Nanobody edits against a PhzF family protein

The target is a PhzF family phenazine biosynthesis protein from unclassified Congregibacter.

Target sequence: MSQLEMNGLRAAFHADEDKYWIGLPSISCAACRVPHWIGEFFPVPPWRAAEAGADDGYLVLEWPEGFDLESLPIPRYALHRRTGRALIVTSRDTSSSFDIQMRYFAPQHGVPEDTATGSAMRVLATYWMNRDLNENLRALQCSPFGGELYSRIREDLTWVGGRVVAESREESRVS

Starting nanobody, numbered sequentially along the chain: DVQLVESGGGLVQPGGSLRLSCAASESISGIKAMAWYRQGPGEQRELVAVIRSDGRTDYADSVKGRFTISRDNAKNMVYLLMSNLRPEDTAVYYCNRLSNGPWGQGTQVTVSS

Structure prediction before any mutation:
């Protein structure tokens, strides 16, 4: 296991079988009211909300299980007038393959939507554990080019994992 | 593209009951979740009830215990039985998939003494 310091955070690295993992200090996540302005950006507002990090951290927004998160519009830049927080939208998944779905929006930070957001998964690990889901999560980031993310909470670290699929690219091109 | 038509709204006294209907133009048996939404005067649209294809339901806290959602796949219908109605239940009610639109015209429910 190796460690690296990035932006004042210590990160640990680990690889197993078919995944690579980054371990970061766990982040707290506190329930809050759904902001009154949220309907300006999402015509069907979420049922629950929570905040993580400082004022420019994260706002978690939860819809009911099975909500079509792909149907949510990417928030306009006008979001910067309401919050400096990136938006993490999430719901429980209806399938047996994943526990949750998610998307990440930060148009006010120059990233209208991110497609593989480990920082968001770190927050969601705490969010969903606070709601008695599981300390180990399988997430589908359901943006157009999204992927699979995994989390594990161990001691004071939240491990965020992704799959490694490097074995076959050069071999398949040779055939 | 499924068209959804809401009906069954009307004027009712507090404590009364209404049953809303949502008729679909095509089969809903393959739709994972159907839902009722409402929008009161000057308010955001809120999701009030969900029914999933496996029969599980969820409700907003404001209507839990008073509203019941059901579906009849053979008739392509979704229903909302509203009991013990209150003035704050006054809204236009919409039926849709569990998603962010598109929306039909809805059906008006007015609870007034």
């Amino acid at each position: 296991m190796s460690q690296l310091e990035m932006n004042g955070l210590r990160a640990a690295f680990h690889a197993d079988e078919d995944k690579y993992w980054i371990g970061l200090p766990s982040i707290s996540c506190a329930a809050c009211r759904v902001p009154h302005w949220i309907g300006e950006f999402f015509p069907v507002p979420p049922w629950r909300a929570a905040e993580a990090g400082a004022d420019d951290g994260y706002l978690v927004l939860e819809w009911p299980e099975g909500f079509d998160l792909e149907s949510l519009p990417i928030p306009r830049y006008a979001l910067h007038r309401r919050t400096g927080r990136a938006l993490i939208v999430t719901s429980r998944d209806t399938s047996s393959s994943f526990d949750i779905q998610m998307r990440y929006f930060a148009p006010q930070h120059g990233v209208p939507e991110d497609t593989a957001t480990g920082s968001a998964m770190r927050v969601l690990a705490t969010y969903w554990m606070n709601r008695d889901l599981n300390e180990n999560l399988r997430a589908l980031q359901c943006s157009p080019f999204g992927g699979e993310l995994y989390s594990r909470i161990r001691e004071d670290l939240t491990w965020v994992g992704g799959r490694v699929v490097a074995e076959s690219r050069e071999e398949s091109r040779v055939s | 593209d499924v068209q959804l038509v809401e009906s069954g709204g009307g004027l009712v006294q507090p404590g009364g009951s209404l049953r809303l209907s949502c008729a679909a133009s095509e089969s809903i048996s393959g739709i994972k979740a159907m839902a009722w939404y409402r929008q009161g005067p000057g308010e955001q649209r809120e999701l009030v009830a969900v029914i999933r294809s496996d029969g599980r339901t969820d409700y907003a806290d404001s209507v839990k215990g008073r509203f019941t959602i059901s579906r009849d796949n053979a008739k392509n219908m979704v229903y909302l039985l509203m009991s013990n109605l209150r003035p704050e239940d006054t809204a236009v009610y919409y039926c849709n998939r569990l998603s962010n639109g598109p929306w039909g015209q809805g059906t008006q429910v007015t609870v007034s003494s």

Nothing here is measured at the bench, and all structures and effects on binding are model predictions.

The first variant has tyrosine in place of Arg52 and leucine in place of Asp58, both in the binder's CDR2, and the modelled interface improves. Tyr52 lies against target Glu65 and hydrogen-bonds to its backbone, as arginine does. Leu58 takes over the contact with target Trp47, whose indole plausibly prefers a hydrocarbon neighbor to a carboxylate, though neither edit is tested alone. This variant becomes the parent.

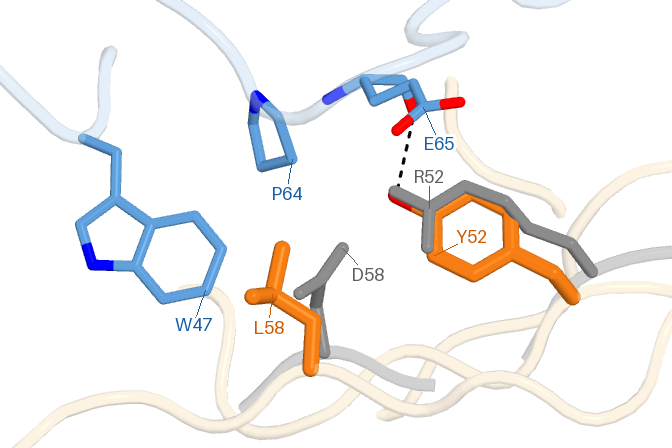
Tyrosine at 52 and leucine at 58 near target Trp47, Pro64 and Glu65, with old side chains gray, new ones orange and target residues blue. Dashes in these pictures mark polar contacts in a single prediction; a bond that most other predictions lack is treated as absent in the text.

With glycine in place of Leu58 and aspartate in place of CDR3 residue Asn100, the modelled interface deteriorates sharply. Glycine hardly reaches target Trp47, and Asp100 lacks the asparagine's hydrogen bonds to target Val44 and Ser71. The binder shifts, taking its framework residues Tyr37 and Trp103 off target Val44 and bringing its Lys64 near the similarly charged target Arg48.

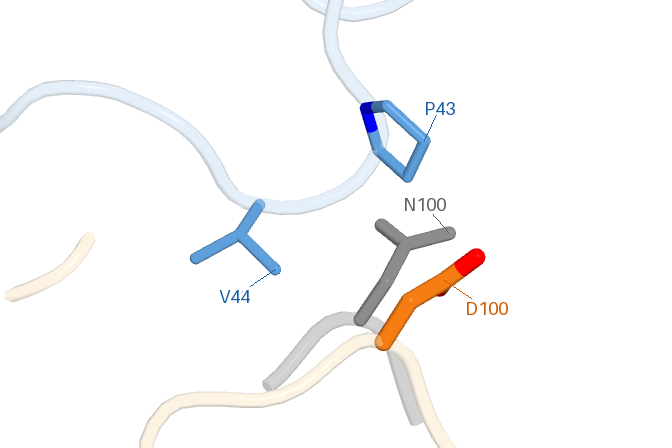
Aspartate at 100 beside target Pro43 and Val44, with the parent overlaid on the new pose.

Threonine in place of Lys32 in CDR1, with valine in place of Leu98 in CDR3, makes the modelled interface deteriorate severely. In the parent, Lys32 hydrogen-bonds to target Thr94, while Leu98 rests on target Phe67 and pairs its backbone with that of target Asp68. The variant cannot be placed reliably. Both new side chains are shorter and may fail to reach these partners.

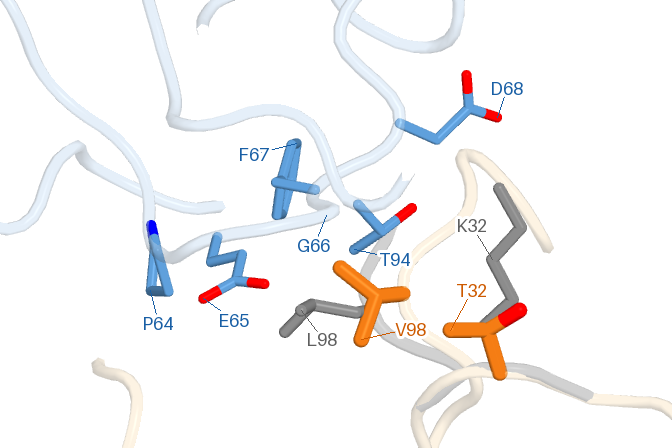
Valine at 98 and threonine at 32, overlaid on the parent's pose near target Phe67, Asp68 and Thr94.

The next variant has proline in place of Lys32 and tryptophan in place of Leu98. The modelled interface deteriorates greatly, with no dependable binding orientation. Proline cannot offer lysine's hydrogen bond to target Thr94 and restricts the loop's backbone, while tryptophan may be too bulky beside target Phe67. Either could be responsible.

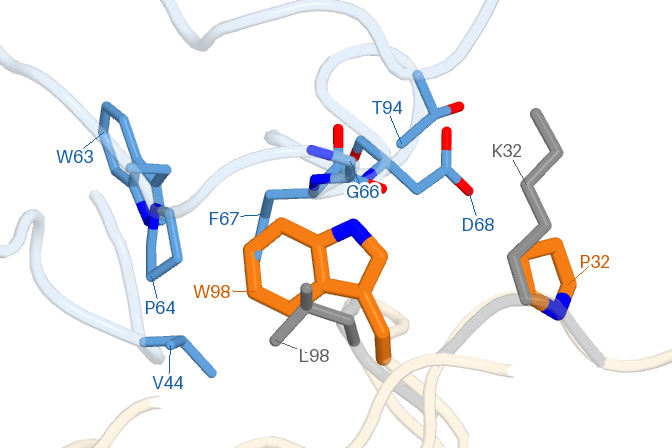
Tryptophan at 98 and proline at 32, set on the parent's pose near target Pro64, Phe67 and Thr94.

Given tyrosine in place of Lys32 and methionine in place of Leu98, the modelled interface deteriorates. Tyr32 trades the hydrogen bond to target Thr94 for one to target Glu65 and adds packing nearby. Met98 keeps the leucine's contacts and also reaches target Pro64. The contacts look richer, so they do not explain the result.

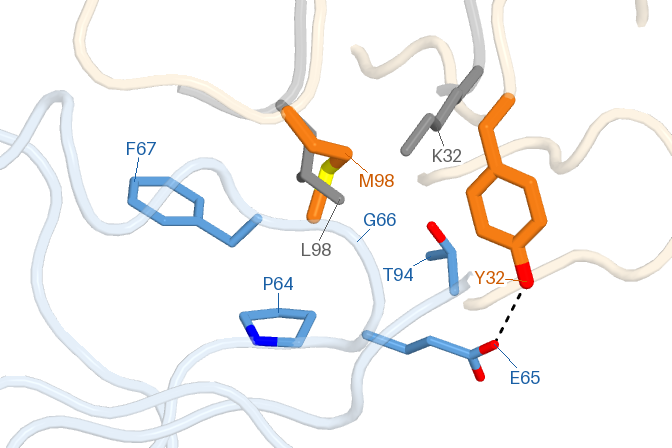
Methionine at 98 and tyrosine at 32 with target Pro64, Glu65, Phe67 and Thr94.

In CDR2, threonine goes in place of Tyr52 and tyrosine in place of Leu58, and the modelled interface deteriorates badly. No trustworthy complex emerges. The small threonine may give up the parent's packing against target Glu65, or the larger ring at 58 may fit poorly against target Trp47.

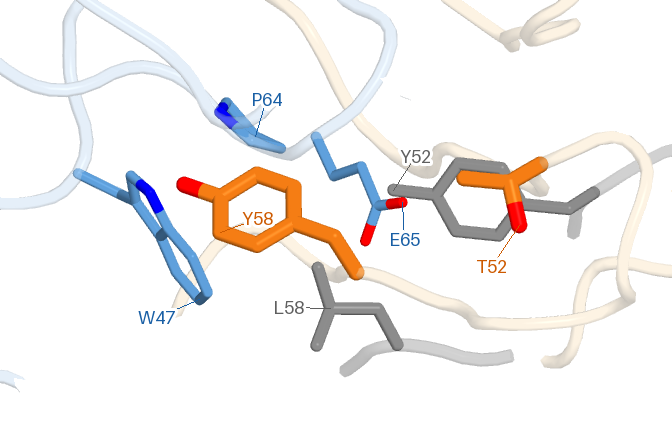
Tyrosine at 58 and threonine at 52 near target Trp47, Pro64 and Glu65.

Arginine in place of Tyr52 is paired with tryptophan in place of Leu98, and the modelled interface deteriorates steeply. The binder's position becomes uncertain. Since arginine at 52 already sits against target Glu65 in the starting design, the likelier culprit is tryptophan crowding the leucine's spot on target Phe67.

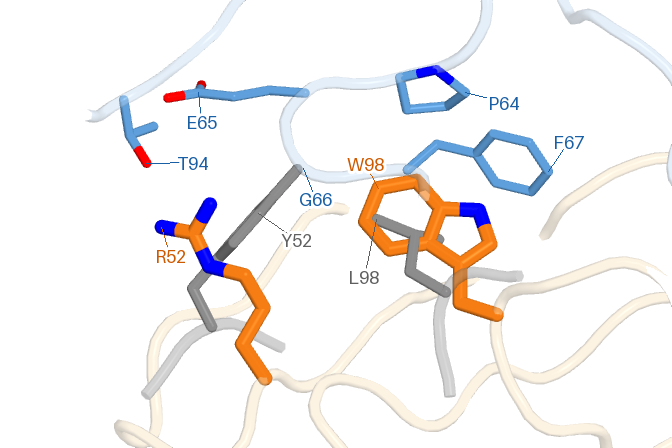
Tryptophan at 98 and arginine at 52 with target Glu65, Gly66 and Phe67.

With arginine in place of Tyr52 and alanine in place of Ser99 in CDR3, the modelled interface improves. Arg52 exchanges a hydrogen bond to the backbone of target Glu65 for a salt bridge to its carboxylate, joining binder Arg56 there. Ala99, like serine, only grazes the target. Elsewhere, binder Tyr37 and Val50 pick up target Pro45 and Pro64 respectively, while binder Asn100 loses its hydrogen bond to target Val44. The gain could come from charge pairing, a subtle resettling of CDR3, or both. This is the new parent, carrying Arg52, Leu58 and Ala99.

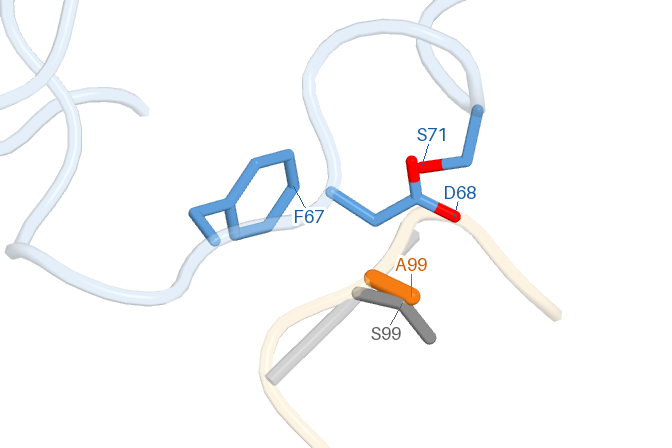
Alanine at 99 near target Phe67, Asp68 and Ser71.

Putting arginine in place of Leu98 and aspartate in place of Asn100 makes the modelled interface deteriorate heavily. The parent's Leu98 nestles among target Pro64, Gly66 and Phe67, and its Asn100 hydrogen-bonds to the backbone of target Ser71. The variant has no reliable placement, perhaps because both new charges would have to shed water against mostly uncharged partners.

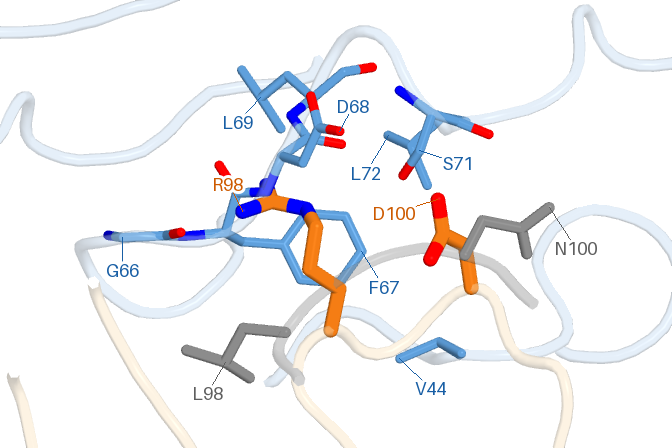
Arginine at 98 and aspartate at 100, overlaid on the parent's pose by target Phe67, Asp68 and Ser71.

Histidine in place of Ala33 in CDR1 comes with glycine in place of Arg56 in CDR2. The modelled interface deteriorates drastically, leaving the docking unresolved. Glycine removes the side chain that makes a salt bridge to target Glu65. Ala33 only brushes target Glu65 and Gly66, but that need not mean there is room for a histidine ring.

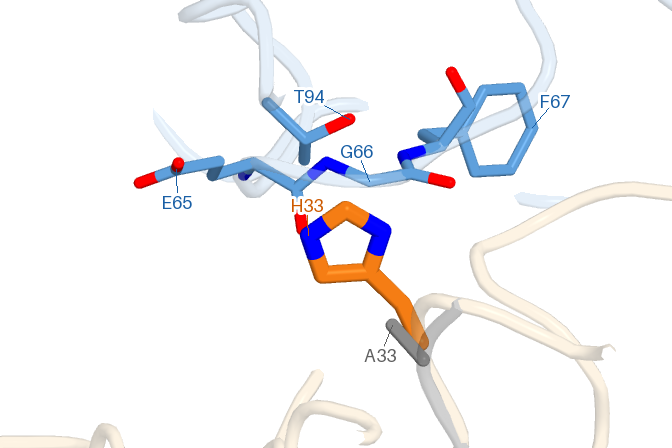
Histidine at 33, set on the parent's pose near target Glu65, Gly66 and Thr94.

When glycine stands in place of Leu98 and aspartate in place of Asn100, the modelled interface deteriorates sharply. The binder adopts a different pose, in which these positions leave target Phe67 and Ser71, and Asp100 forms salt bridges with target Arg48, Arg92 and Arg131, close to the like charge of target Asp132. Those bridges apparently do not make up for abandoning the original CDR3 contacts.

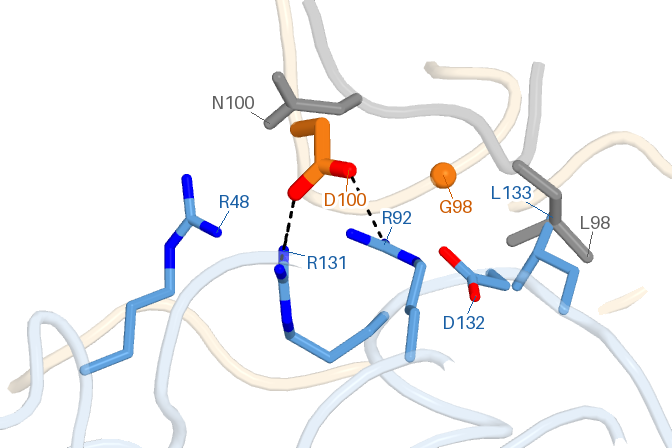
Aspartate at 100 and glycine at 98 near target Arg48, Arg92 and Arg131, with the parent overlaid on the new pose.

Another variant takes glutamine in place of Leu58 and methionine in place of Asn100, and the modelled interface deteriorates. Gln58 still lies on target Trp47. Met100 reaches a hydrophobic patch including target Val44, Trp63, Phe67 and Leu72, but gives up the side-chain hydrogen bond to target Ser71. Binder Tyr37 and Val50 also lose their proline contacts. These losses, or the more polar residue at 58, may outweigh the new packing.

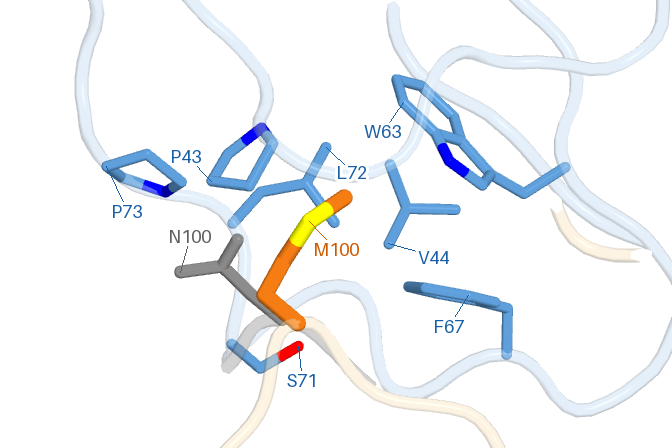
Methionine at 100 among target Val44, Trp63, Phe67, Ser71 and Leu72.

With glycine in place of Arg56 and serine in place of Leu58, the modelled interface deteriorates greatly. Neither new residue keeps a consistent contact, so the salt bridge from 56 to target Glu65 and the packing of 58 on target Trp47 disappear together. This part of CDR2 seems to need side chains long enough to span the gap.

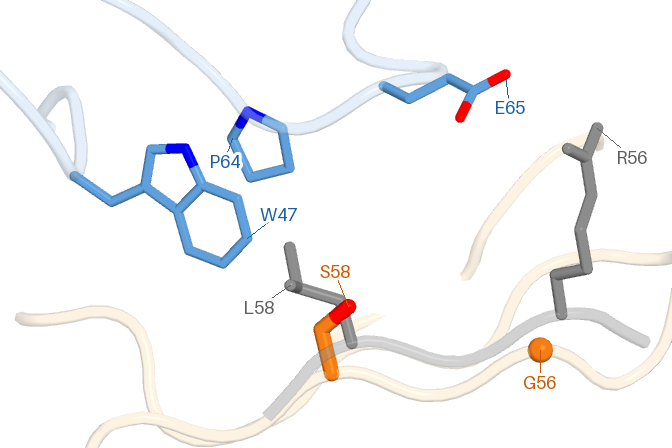
Serine at 58 and glycine at 56 with target Trp47, Pro64 and Glu65.

Glutamate in place of Arg56, combined with tryptophan in place of Ala99, causes the modelled interface to deteriorate severely. There is no convincing bound arrangement to inspect. Reversing the charge at 56 would be expected to repel target Glu65, and tryptophan may not fit where alanine skims target Phe67, Asp68 and Ser71.

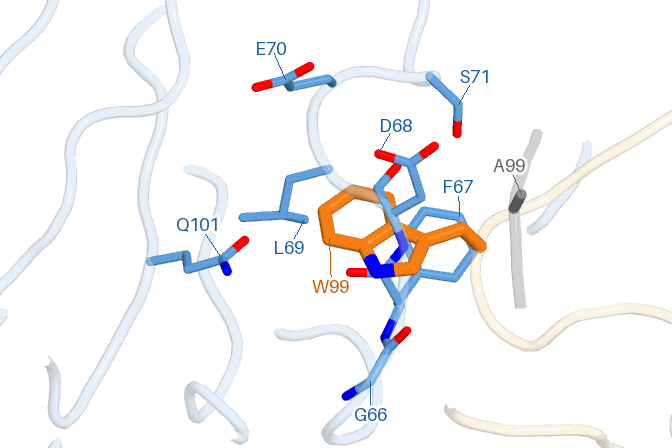
Tryptophan at 99, overlaid on the parent's pose near target Phe67, Asp68 and Ser71.

For tyrosine in place of Arg52 and aspartate in place of Asn100, the modelled interface deteriorates. Tyr52 swaps the salt bridge with target Glu65 for a hydrogen bond to its backbone. Asp100 still bonds to target Ser71 through its own backbone, but the side-chain bond is gone, plausibly because a carboxylate cannot donate a hydrogen as an amide does. A new salt bridge between binder Arg97 and target Asp68 does not rescue the variant.

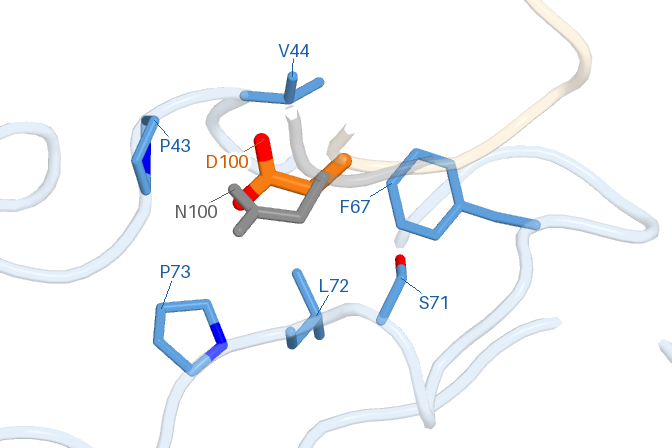
Aspartate at 100 with target Pro43, Val44 and Ser71.

Within CDR3, glutamate goes in place of Asn96 and phenylalanine in place of Leu98. The modelled interface deteriorates badly, and the binder cannot be located with confidence. Asn96 only just meets target Val44, so glutamate may push a charge toward a nonpolar surface. The rigid phenyl ring may also fit less well than leucine against target Pro64 and Phe67.

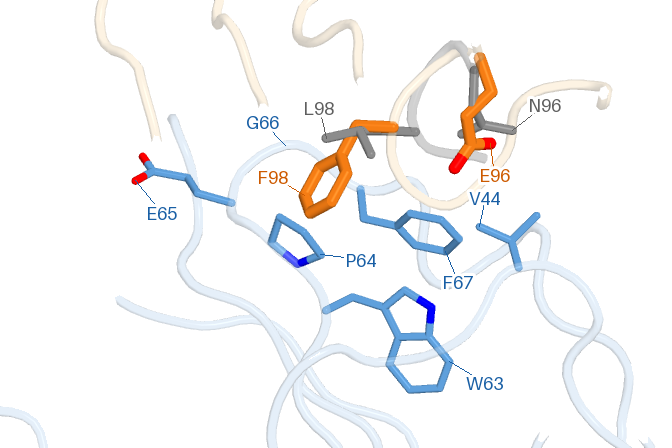
Phenylalanine at 98 and glutamate at 96, set on the parent's pose near target Val44, Pro64 and Phe67.

With threonine in place of Ala33 and serine in place of Leu98, the modelled interface deteriorates steeply, again without a dependable complex. Serine is probably too small and polar to replace leucine against target Pro64, Gly66 and Phe67, and the branched threonine may crowd the same target loop.

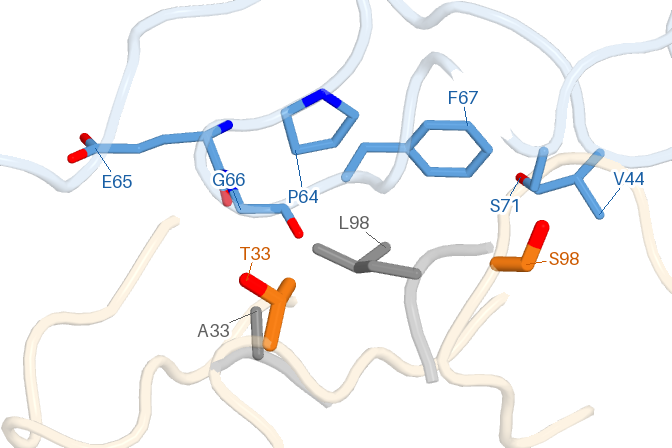
Serine at 98 and threonine at 33, overlaid on the parent's pose by target Pro64, Gly66 and Phe67.

The best design overall is the parent from the eighth variant. Position 52 has returned to arginine, so it differs from the start only by leucine in place of Asp58 and alanine in place of Ser99. With that pair, the modelled interface improves greatly over the start.

Final sequence: DVQLVESGGGLVQPGGSLRLSCAASESISGIKAMAWYRQGPGEQRELVAVIRSDGRTLYADSVKGRFTISRDNAKNMVYLLMSNLRPEDTAVYYCNRLANGPWGQGTQVTVSS

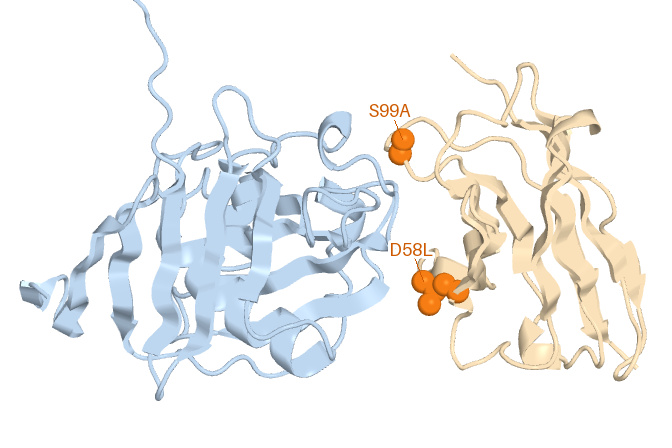
The whole final complex, with the target pale blue, the binder pale orange and the changed side chains, Leu58 and Ala99, as orange spheres.

The predictions favor a binder that covers the target's nonpolar patches and meets target Glu65 with positive charge. In CDR2, that means Leu58 on target Trp47 and arginines at 52 and 56, although tyrosine is workable at 52. In CDR3, they favor Leu98 against target Pro64, Gly66 and Phe67, with its backbone bonded to target Asp68, followed by a small residue at 99 and the neutral amide of Asn100 at target Ser71. The unedited binder residues Tyr37, Gln44, Leu47, Val50 and Trp103 complete the interface, mainly around target His36, Val44, Trp47 and Pro64.

The predictions disfavor variants that replace binder Leu98, put aspartate at 100, remove or reverse the charge at 56, shrink 58, or add bulk at 33 or 99. Because the edits all come in pairs, these preferences are inferences about each position. Extra contacts alone are a poor guide, since both methionine variants gain packing at the edited site and their modelled interfaces still deteriorate.